# Reading an antibody interface, one variant at a time

The target is a DUF3297 domain-containing protein from Variovorax, possibly only one domain of it. The binder is an antibody Fv, with a heavy chain (HC) and a light chain (LC). Nothing here is measured in a lab: structures and outcomes alike are computed, and each effect is called from how well a structure prediction model rates the interface.

Target sequence: MTEANPIPPLPDHLSIDPRSPHYLAGVFEHDIGIRFNDKERGDVEEYCISEGWIKVPAGKTLDRKGKPLLIKLKGKVEAFYR

Starting design: VH: QVQLVQSGAEVKKPGSSVKVSCKASGYTFSVDEMHWVRQAPGQGLEWIGYISPDYSDIEYNQKFKDKATITADESTNTAYMELSSLRSEDTAVYYCARNNYFFKYWGQGTLVTVSS VL: DIQMTQSPSTLSASVGDRVTITCSASSSVGILHWYQQKPGKAPKLLIYTASSRASGVPARFSGSGSGTEFTLTISSLQPDDFATYYCHQRYAYVPTFGQGTKVEVK

Residues are numbered sequentially along each chain, not by an antibody scheme.

In the starting design, the third heavy-chain loop sits at the centre. HC Tyr101 lies on the target's Ile16, Phe28, Ile32 and Val44, HC Phe102 covers target Phe28 and Glu29, and HC Arg98 pairs with target Asp31. To one side, HC Asp57 and Glu59 form salt bridges with target Lys60. The light chain reaches target Ile16, Pro18 and Tyr23 through Thr49, and Lys67 through Tyr91.

Each variant below is compared with the baseline, meaning the best design so far. Its changes are kept only if it becomes the new baseline.

## 1. HC p.Thr28Arg and LC p.Thr49Glu

Problem: The variant with HC p.Thr28Arg and LC p.Thr49Glu is a better binder than the baseline. Agree or disagree?

Solution: Disagree; it is predicted to bind far worse, and the baseline stays. HC Thr28 hydrogen-bonds to target Glu40, while LC Thr49 packs against Ile16, Pro18 and Tyr23 and hydrogen-bonds to Tyr23. The variant's pose is too uncertain to read new contacts. Glu49 probably brings an unwelcome charge to a largely nonpolar spot, but the pair can't be separated.

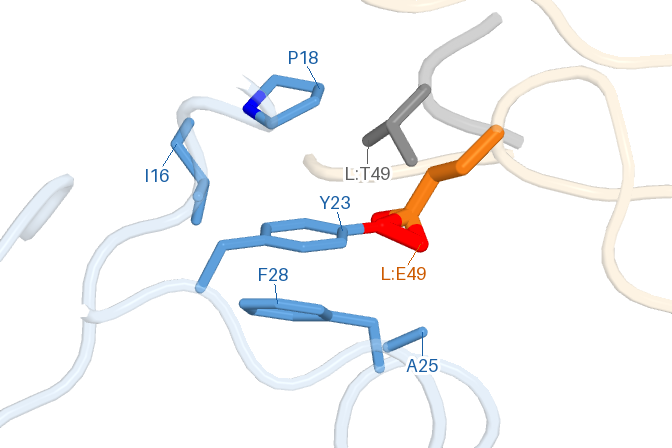
LC p.Thr49Glu near target Ile16, Pro18, Tyr23, Ala25 and Phe28, with the old side chain gray, the new one orange and the target's residues blue. Here and below, any dashes link polar atoms that lie close in one sampled model; the text goes by what most predictions agree on, which may be fewer bonds.

## 2. HC p.Tyr101Leu

Problem: Is the HC p.Tyr101Leu variant predicted to bind the target more strongly?

Solution: No, it appears to bind far more weakly, so the change is dropped. HC Tyr101 packs on target Ile16, Phe28, Ile32 and Val44, and its side chain hydrogen-bonds to the backbone of Val44. Leucine is also greasy, but it has neither the aromatic ring nor the hydroxyl, which likely explains the loss. The model offers no reliable pose for it.

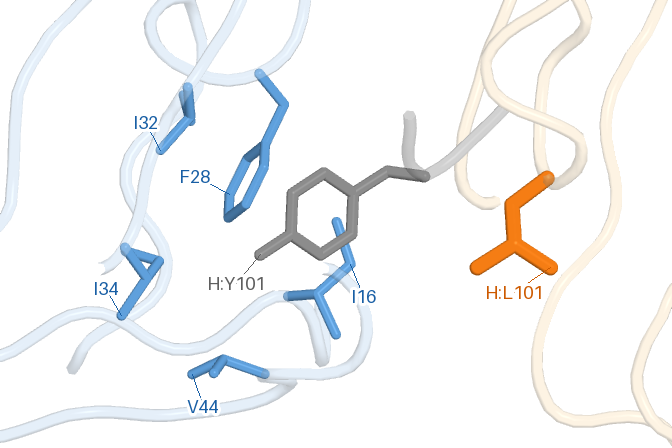
HC p.Tyr101Leu laid onto the earlier design's pose, beside target Ile16, Phe28, Ile32, Ile34 and Val44.

## 3. HC p.Glu59Asp

Problem: Judge the HC p.Glu59Asp variant: does binding to the target drop?

Solution: Yes, it is predicted to drop plainly, and the baseline is unchanged. HC Glu59, in the second heavy-chain loop, forms a salt bridge with target Lys60. Aspartate carries the same charge on a shorter side chain, so reach may be the issue. The variant's own contacts can't be read with confidence.

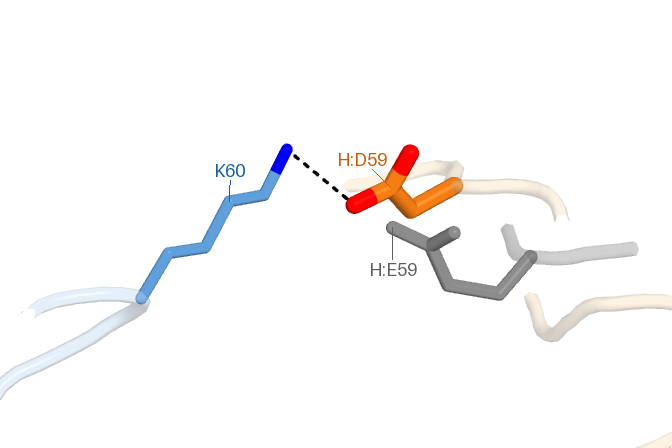
HC p.Glu59Asp facing target Lys60.

## 4. LC p.Ser55Tyr

Problem: I'm planning to introduce LC p.Ser55Tyr. What happens to binding?

Solution: Binding is expected to decrease by a large margin, so Ser55 stays. In the baseline, this residue's backbone, not its side chain, hydrogen-bonds to target Glu29. The contacts therefore don't directly explain the loss. One possibility is that a bulky, rigid ring is hard to fit here, but the predicted pose is too unsure to show it.

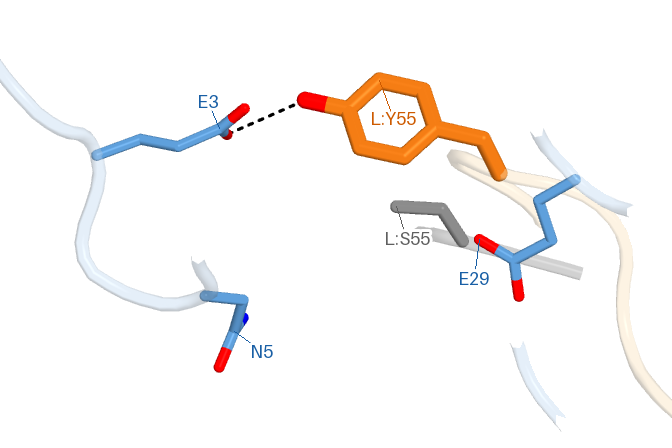
LC p.Ser55Tyr near target Glu3, Asn5 and Glu29.

## 5. LC p.Ser52Phe, p.Ser55Asn and p.Tyr91Phe

Problem: Say whether LC p.Ser52Phe, p.Ser55Asn and p.Tyr91Phe together hurt or help the binder's binding to the target.

Solution: They hurt, with a large predicted loss, and none is kept. LC Ser52 hydrogen-bonds to target Tyr23, the backbone of Ser55 bonds to Glu29, and Tyr91 packs on Lys67. No dependable pose shows what replaces these contacts. Phenylalanine is much larger than serine, so position 52 is a plausible trouble spot, but three changes at once leave the cause open.

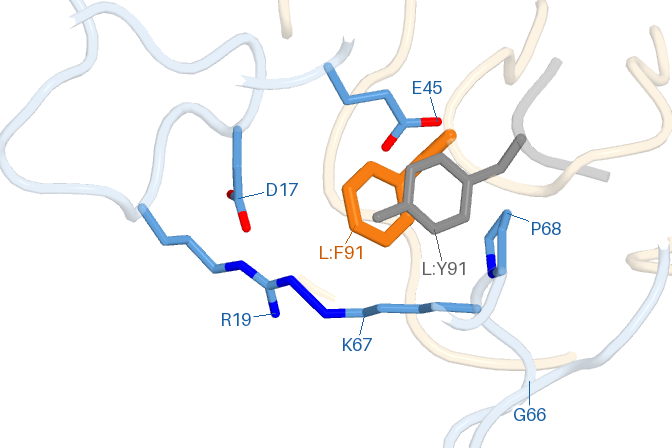
LC p.Tyr91Phe near target Asp17, Arg19, Glu45, Gly66, Lys67 and Pro68.

## 6. HC p.Tyr50His and p.Asp57Leu

Problem: The variant with HC p.Tyr50His and p.Asp57Leu is a better binder than the baseline. Agree or disagree?

Solution: Disagree; it is predicted to bind far worse, and the baseline holds. HC Asp57 forms a salt bridge with target Lys60, while HC Tyr50 makes only slight contact with the same lysine. Leucine has no charge to offer Lys60, a likely part of the loss. The share due to His50 is unknown, and the new pose is unreliable.

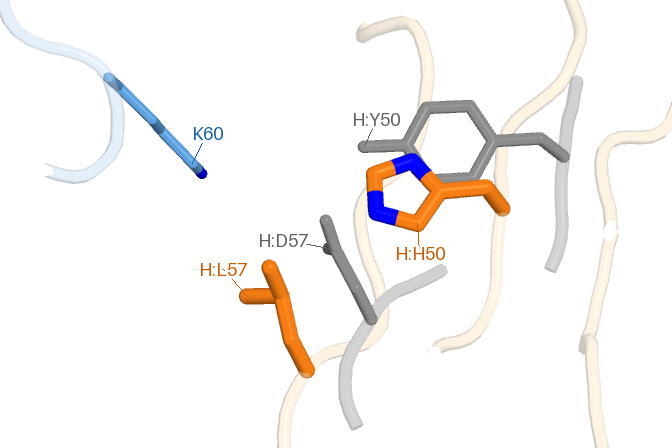
HC p.Asp57Leu and p.Tyr50His around target Lys60.

## 7. LC p.Ile31Leu, p.Ser52Gly and p.Tyr91Glu

Problem: Is the variant with LC p.Ile31Leu, p.Ser52Gly and p.Tyr91Glu predicted to bind the target more strongly?

Solution: No, it appears comparable, so the baseline stays. LC Glu91 still packs on target Lys67 and adds a salt bridge to it. Against that, Gly52 loses the hydrogen bond to Tyr23, and Leu31 touches Ile16 and Pro18 only lightly, where Ile31 packs on Ile16. Elsewhere, LC Tyr93 gains contacts with Gly59 and Leu62, while HC Asn100 loses its bond to the backbone of Ile32. Gains and losses may simply offset.

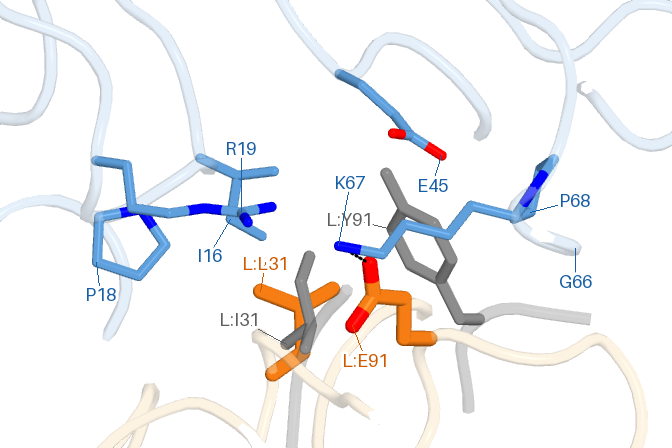
LC p.Tyr91Glu and p.Ile31Leu near target Ile16, Pro18, Arg19, Glu45, Gly66, Lys67 and Pro68.

## 8. LC p.Thr49Lys

Problem: Judge the LC p.Thr49Lys variant: does binding to the target drop?

Solution: Yes, it is predicted to drop sharply, and Thr49 remains. This threonine packs on target Ile16, Pro18 and Tyr23 and hydrogen-bonds to Tyr23. Lysine is longer and charged, a probable mismatch for such a largely nonpolar spot. Here the change stands alone, so the predicted loss belongs to position 49, even though the variant's pose is not trustworthy.

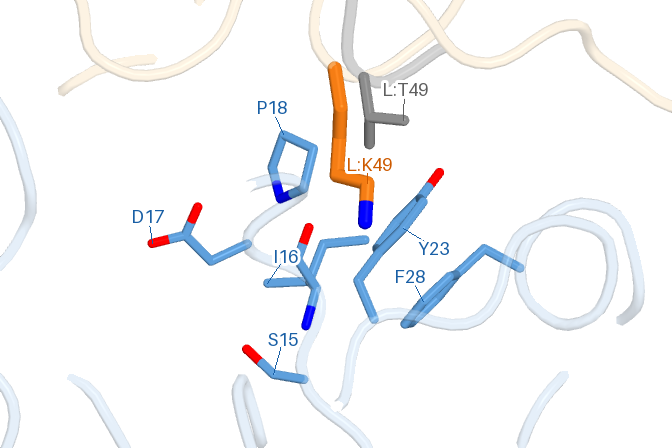
LC p.Thr49Lys laid onto the earlier design's pose, near target Ser15, Ile16, Asp17, Pro18, Tyr23 and Phe28.

## 9. HC p.Arg98Gly with LC p.Ser55Asp and p.Tyr91Leu

Problem: I'm planning to introduce HC p.Arg98Gly with LC p.Ser55Asp and p.Tyr91Leu. What happens to binding?

Solution: Binding is expected to decrease by a large margin, and all three changes are dropped. HC Arg98 forms a salt bridge with target Asp31, though it also sits near the like-charged Arg82. Glycine has no side chain to pair with Asp31, which may contribute. Asp55 would also put a negative charge near target Glu29. With no firm pose, the blame can't be divided.

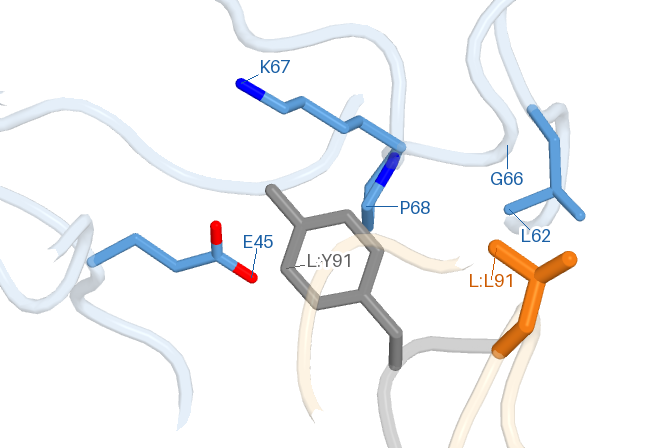
LC p.Tyr91Leu laid onto the earlier design's pose, near target Glu45, Leu62, Gly66, Lys67 and Pro68.

## 10. HC p.Phe102Leu and LC p.Tyr91Phe

Problem: Say whether HC p.Phe102Leu with LC p.Tyr91Phe hurts or helps the binder's binding to the target.

Solution: It hurts: binding is predicted to be plainly weaker, and the baseline stands. HC Phe102 packs on target Phe28 and Glu29, and LC Tyr91 packs on Lys67. Leucine gives up an aromatic ring beside Phe28, and Phe91 gives up a hydroxyl. Either could matter, and the uncertain pose doesn't say which.

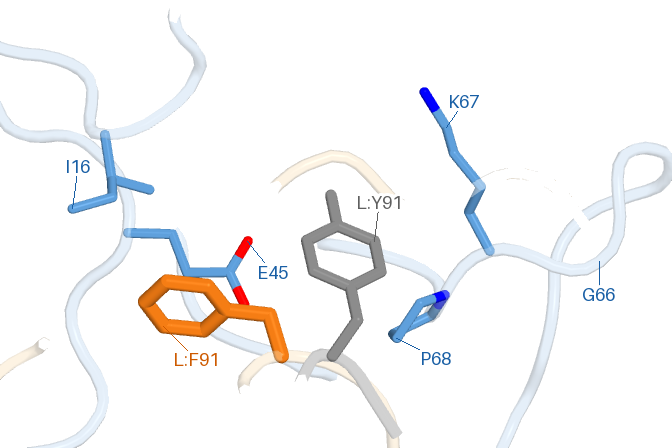
LC p.Tyr91Phe near target Ile16, Glu45, Gly66, Lys67 and Pro68.

## 11. LC p.Tyr93Asp

Problem: The LC p.Tyr93Asp variant is a better binder than the baseline. Agree or disagree?

Solution: Disagree; it is predicted to bind far worse, so Tyr93 stays. LC Tyr93 packs on target Lys60. Aspartate has the opposite charge to that lysine, so simple charge matching doesn't account for the result. Losing nonpolar surface may cost more, but no clear pose confirms it.

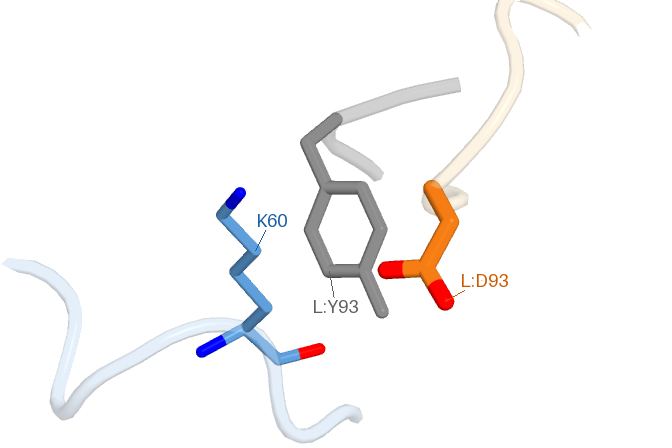
LC p.Tyr93Asp laid onto the earlier design's pose, facing target Lys60.

## 12. HC p.Tyr105Asp

Problem: Is the HC p.Tyr105Asp variant predicted to bind the target more strongly?

Solution: Yes, it appears to bind more strongly and becomes the new baseline. HC Tyr105 only grazes target Glu29 and Asp31, and Asp105 makes no lasting contact at all. The visible difference is next door: HC Lys104 gives up its contacts with Glu29, bonds to the backbones of Phe28 and His30, and forms a salt bridge with Asp31. The benefit may therefore be indirect.

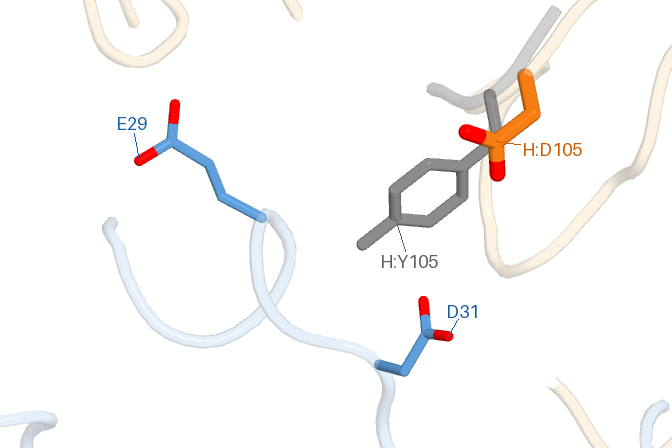
HC p.Tyr105Asp near target Glu29 and Asp31.

## 13. HC p.Asp32Phe and LC p.Tyr93Val

Problem: Judge the variant with HC p.Asp32Phe and LC p.Tyr93Val, built on the Asp105 baseline: does binding to the target drop?

Solution: No, it is predicted to climb, and both changes join the baseline. HC Asp32 gives up a salt bridge with target Arg82, and Phe32 packs on Gly42 instead. LC Val93 loses the steady contact with Lys60. Nearby, HC Tyr27 now packs on Arg82, Thr28 bonds to Glu40, and the backbone of Val31 pairs with that of Gly42, while Lys104 loses its salt bridge with Asp31. The added contacts in the first heavy-chain loop may outweigh the losses, but the two changes aren't separated.

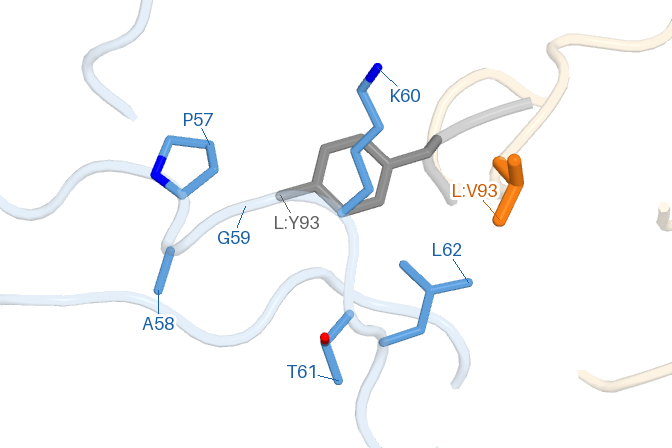
LC p.Tyr93Val near target Pro57, Ala58, Gly59, Lys60, Thr61 and Leu62.

## 14. LC p.Ser52Trp

Problem: I'm planning to introduce LC p.Ser52Trp. What happens to binding?

Solution: Binding is expected to decrease by a large margin, and Ser52 is retained. It hydrogen-bonds to target Tyr23. Glycine at this position, which also lacks that bond, appears in a variant that roughly holds level, so tryptophan's size is the likelier problem. The pose itself is too doubtful to show a clash.

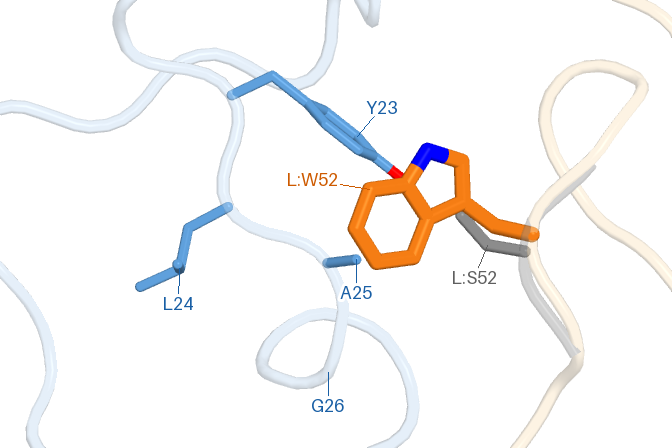
LC p.Ser52Trp laid onto the earlier design's pose, near target Tyr23, Leu24, Ala25 and Gly26.

## 15. HC p.Thr28Leu, p.Phe32Leu and p.Arg98Leu

Problem: Say whether HC p.Thr28Leu, p.Phe32Leu and p.Arg98Leu together hurt or help the binder's binding to the target.

Solution: They hurt, with a large predicted loss, and the baseline keeps all three original residues. HC Thr28 hydrogen-bonds to target Glu40, Phe32 packs on Gly42, and Arg98 forms a salt bridge with Asp31. Leucine can't replace the polar or charged contacts, a reasonable partial explanation. The individual shares remain unknown, as does the variant's true pose.

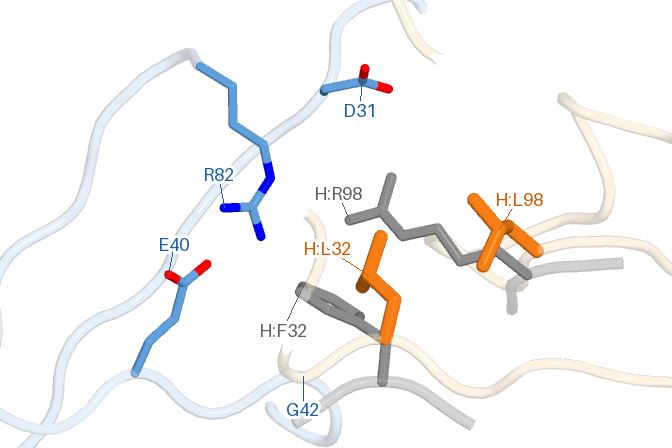
HC p.Phe32Leu and p.Arg98Leu near target Asp31, Glu40, Gly42 and Arg82.

## 16. HC p.Val31Ser and p.Phe32Tyr with LC p.Ser55Lys

Problem: The variant with HC p.Val31Ser and p.Phe32Tyr plus LC p.Ser55Lys is a better binder than the baseline. Agree or disagree?

Solution: Agree, it is predicted to bind better, and all three changes are carried forward. HC Ser31 gains a hydrogen bond to the backbone of target Glu40 and keeps the backbone pairing with Gly42. HC Tyr32 still packs on Gly42 and adds hydrogen bonds to Glu40 and Arg82. LC Lys55 packs on Glu29, as Ser55 does. The new polar groups plausibly suit this charged edge, though no single change can take the credit.

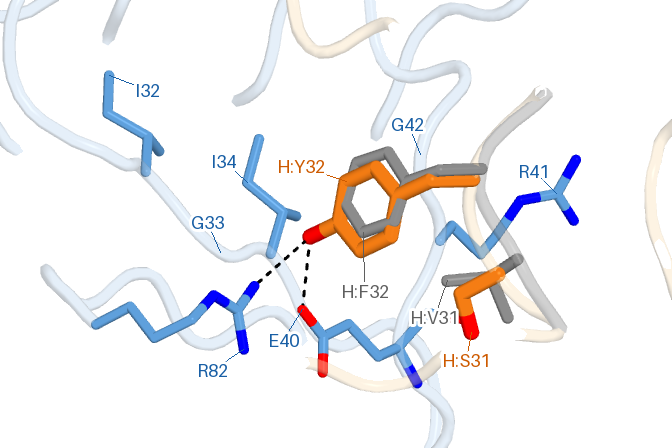
HC p.Phe32Tyr and p.Val31Ser near target Ile32, Gly33, Ile34, Glu40, Arg41, Gly42 and Arg82.

## The design that comes out on top

The last variant is the overall best. It carries HC p.Val31Ser, p.Asp32Tyr and p.Tyr105Asp, with LC p.Ser55Lys and p.Tyr93Val, and is predicted to bind far more strongly than the starting design.

Final design: VH: QVQLVQSGAEVKKPGSSVKVSCKASGYTFSSYEMHWVRQAPGQGLEWIGYISPDYSDIEYNQKFKDKATITADESTNTAYMELSSLRSEDTAVYYCARNNYFFKDWGQGTLVTVSS VL: DIQMTQSPSTLSASVGDRVTITCSASSSVGILHWYQQKPGKAPKLLIYTASSRAKGVPARFSGSGSGTEFTLTISSLQPDDFATYYCHQRYAVVPTFGQGTKVEVK

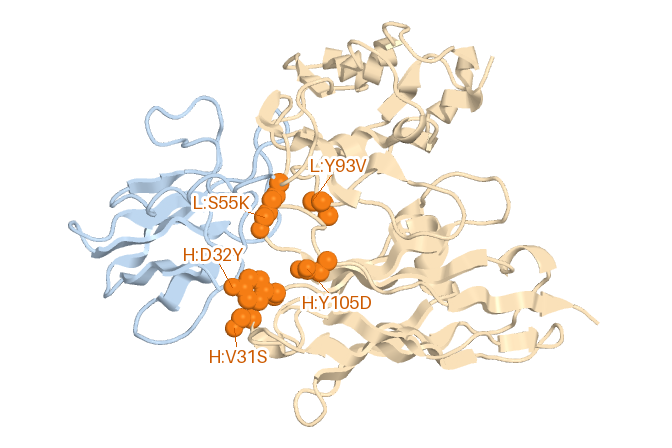
The whole final complex, with the target pale blue, the binder pale orange and the side chains that differ from the start shown as orange spheres.

## What this target wants from a binder

The predictions favor an aromatic core in the third heavy-chain loop. HC Tyr101 should keep both its ring and its hydroxyl over the target's Ile16, Phe28 and Val44. HC Phe102 looks worth keeping too, though its only replacement is tested alongside another change.

Around that core, charges need partners. HC Glu59 suits target Lys60 better than the shorter aspartate, and an acid at HC 57 also seems useful. HC Arg98 pairs with target Asp31, and both variants that remove it fall sharply, always with other changes present. Aspartate at HC 105 helps on its own, perhaps through its neighbor Lys104.

At the Glu40, Gly42 and Arg82 edge, the favored residues are Thr28, Ser31 and an aromatic at HC 32, with tyrosine adding polar contacts. That evidence comes from combined changes.

On the light chain, keep Thr49 and avoid charge there. Keep position 52 small. Position 55 rejects tyrosine but accepts lysine in a winning combination. Position 93 rejects aspartate yet tolerates valine in company. Position 91 is less settled: tyrosine is the safe choice, and glutamate appears only in a variant that holds level.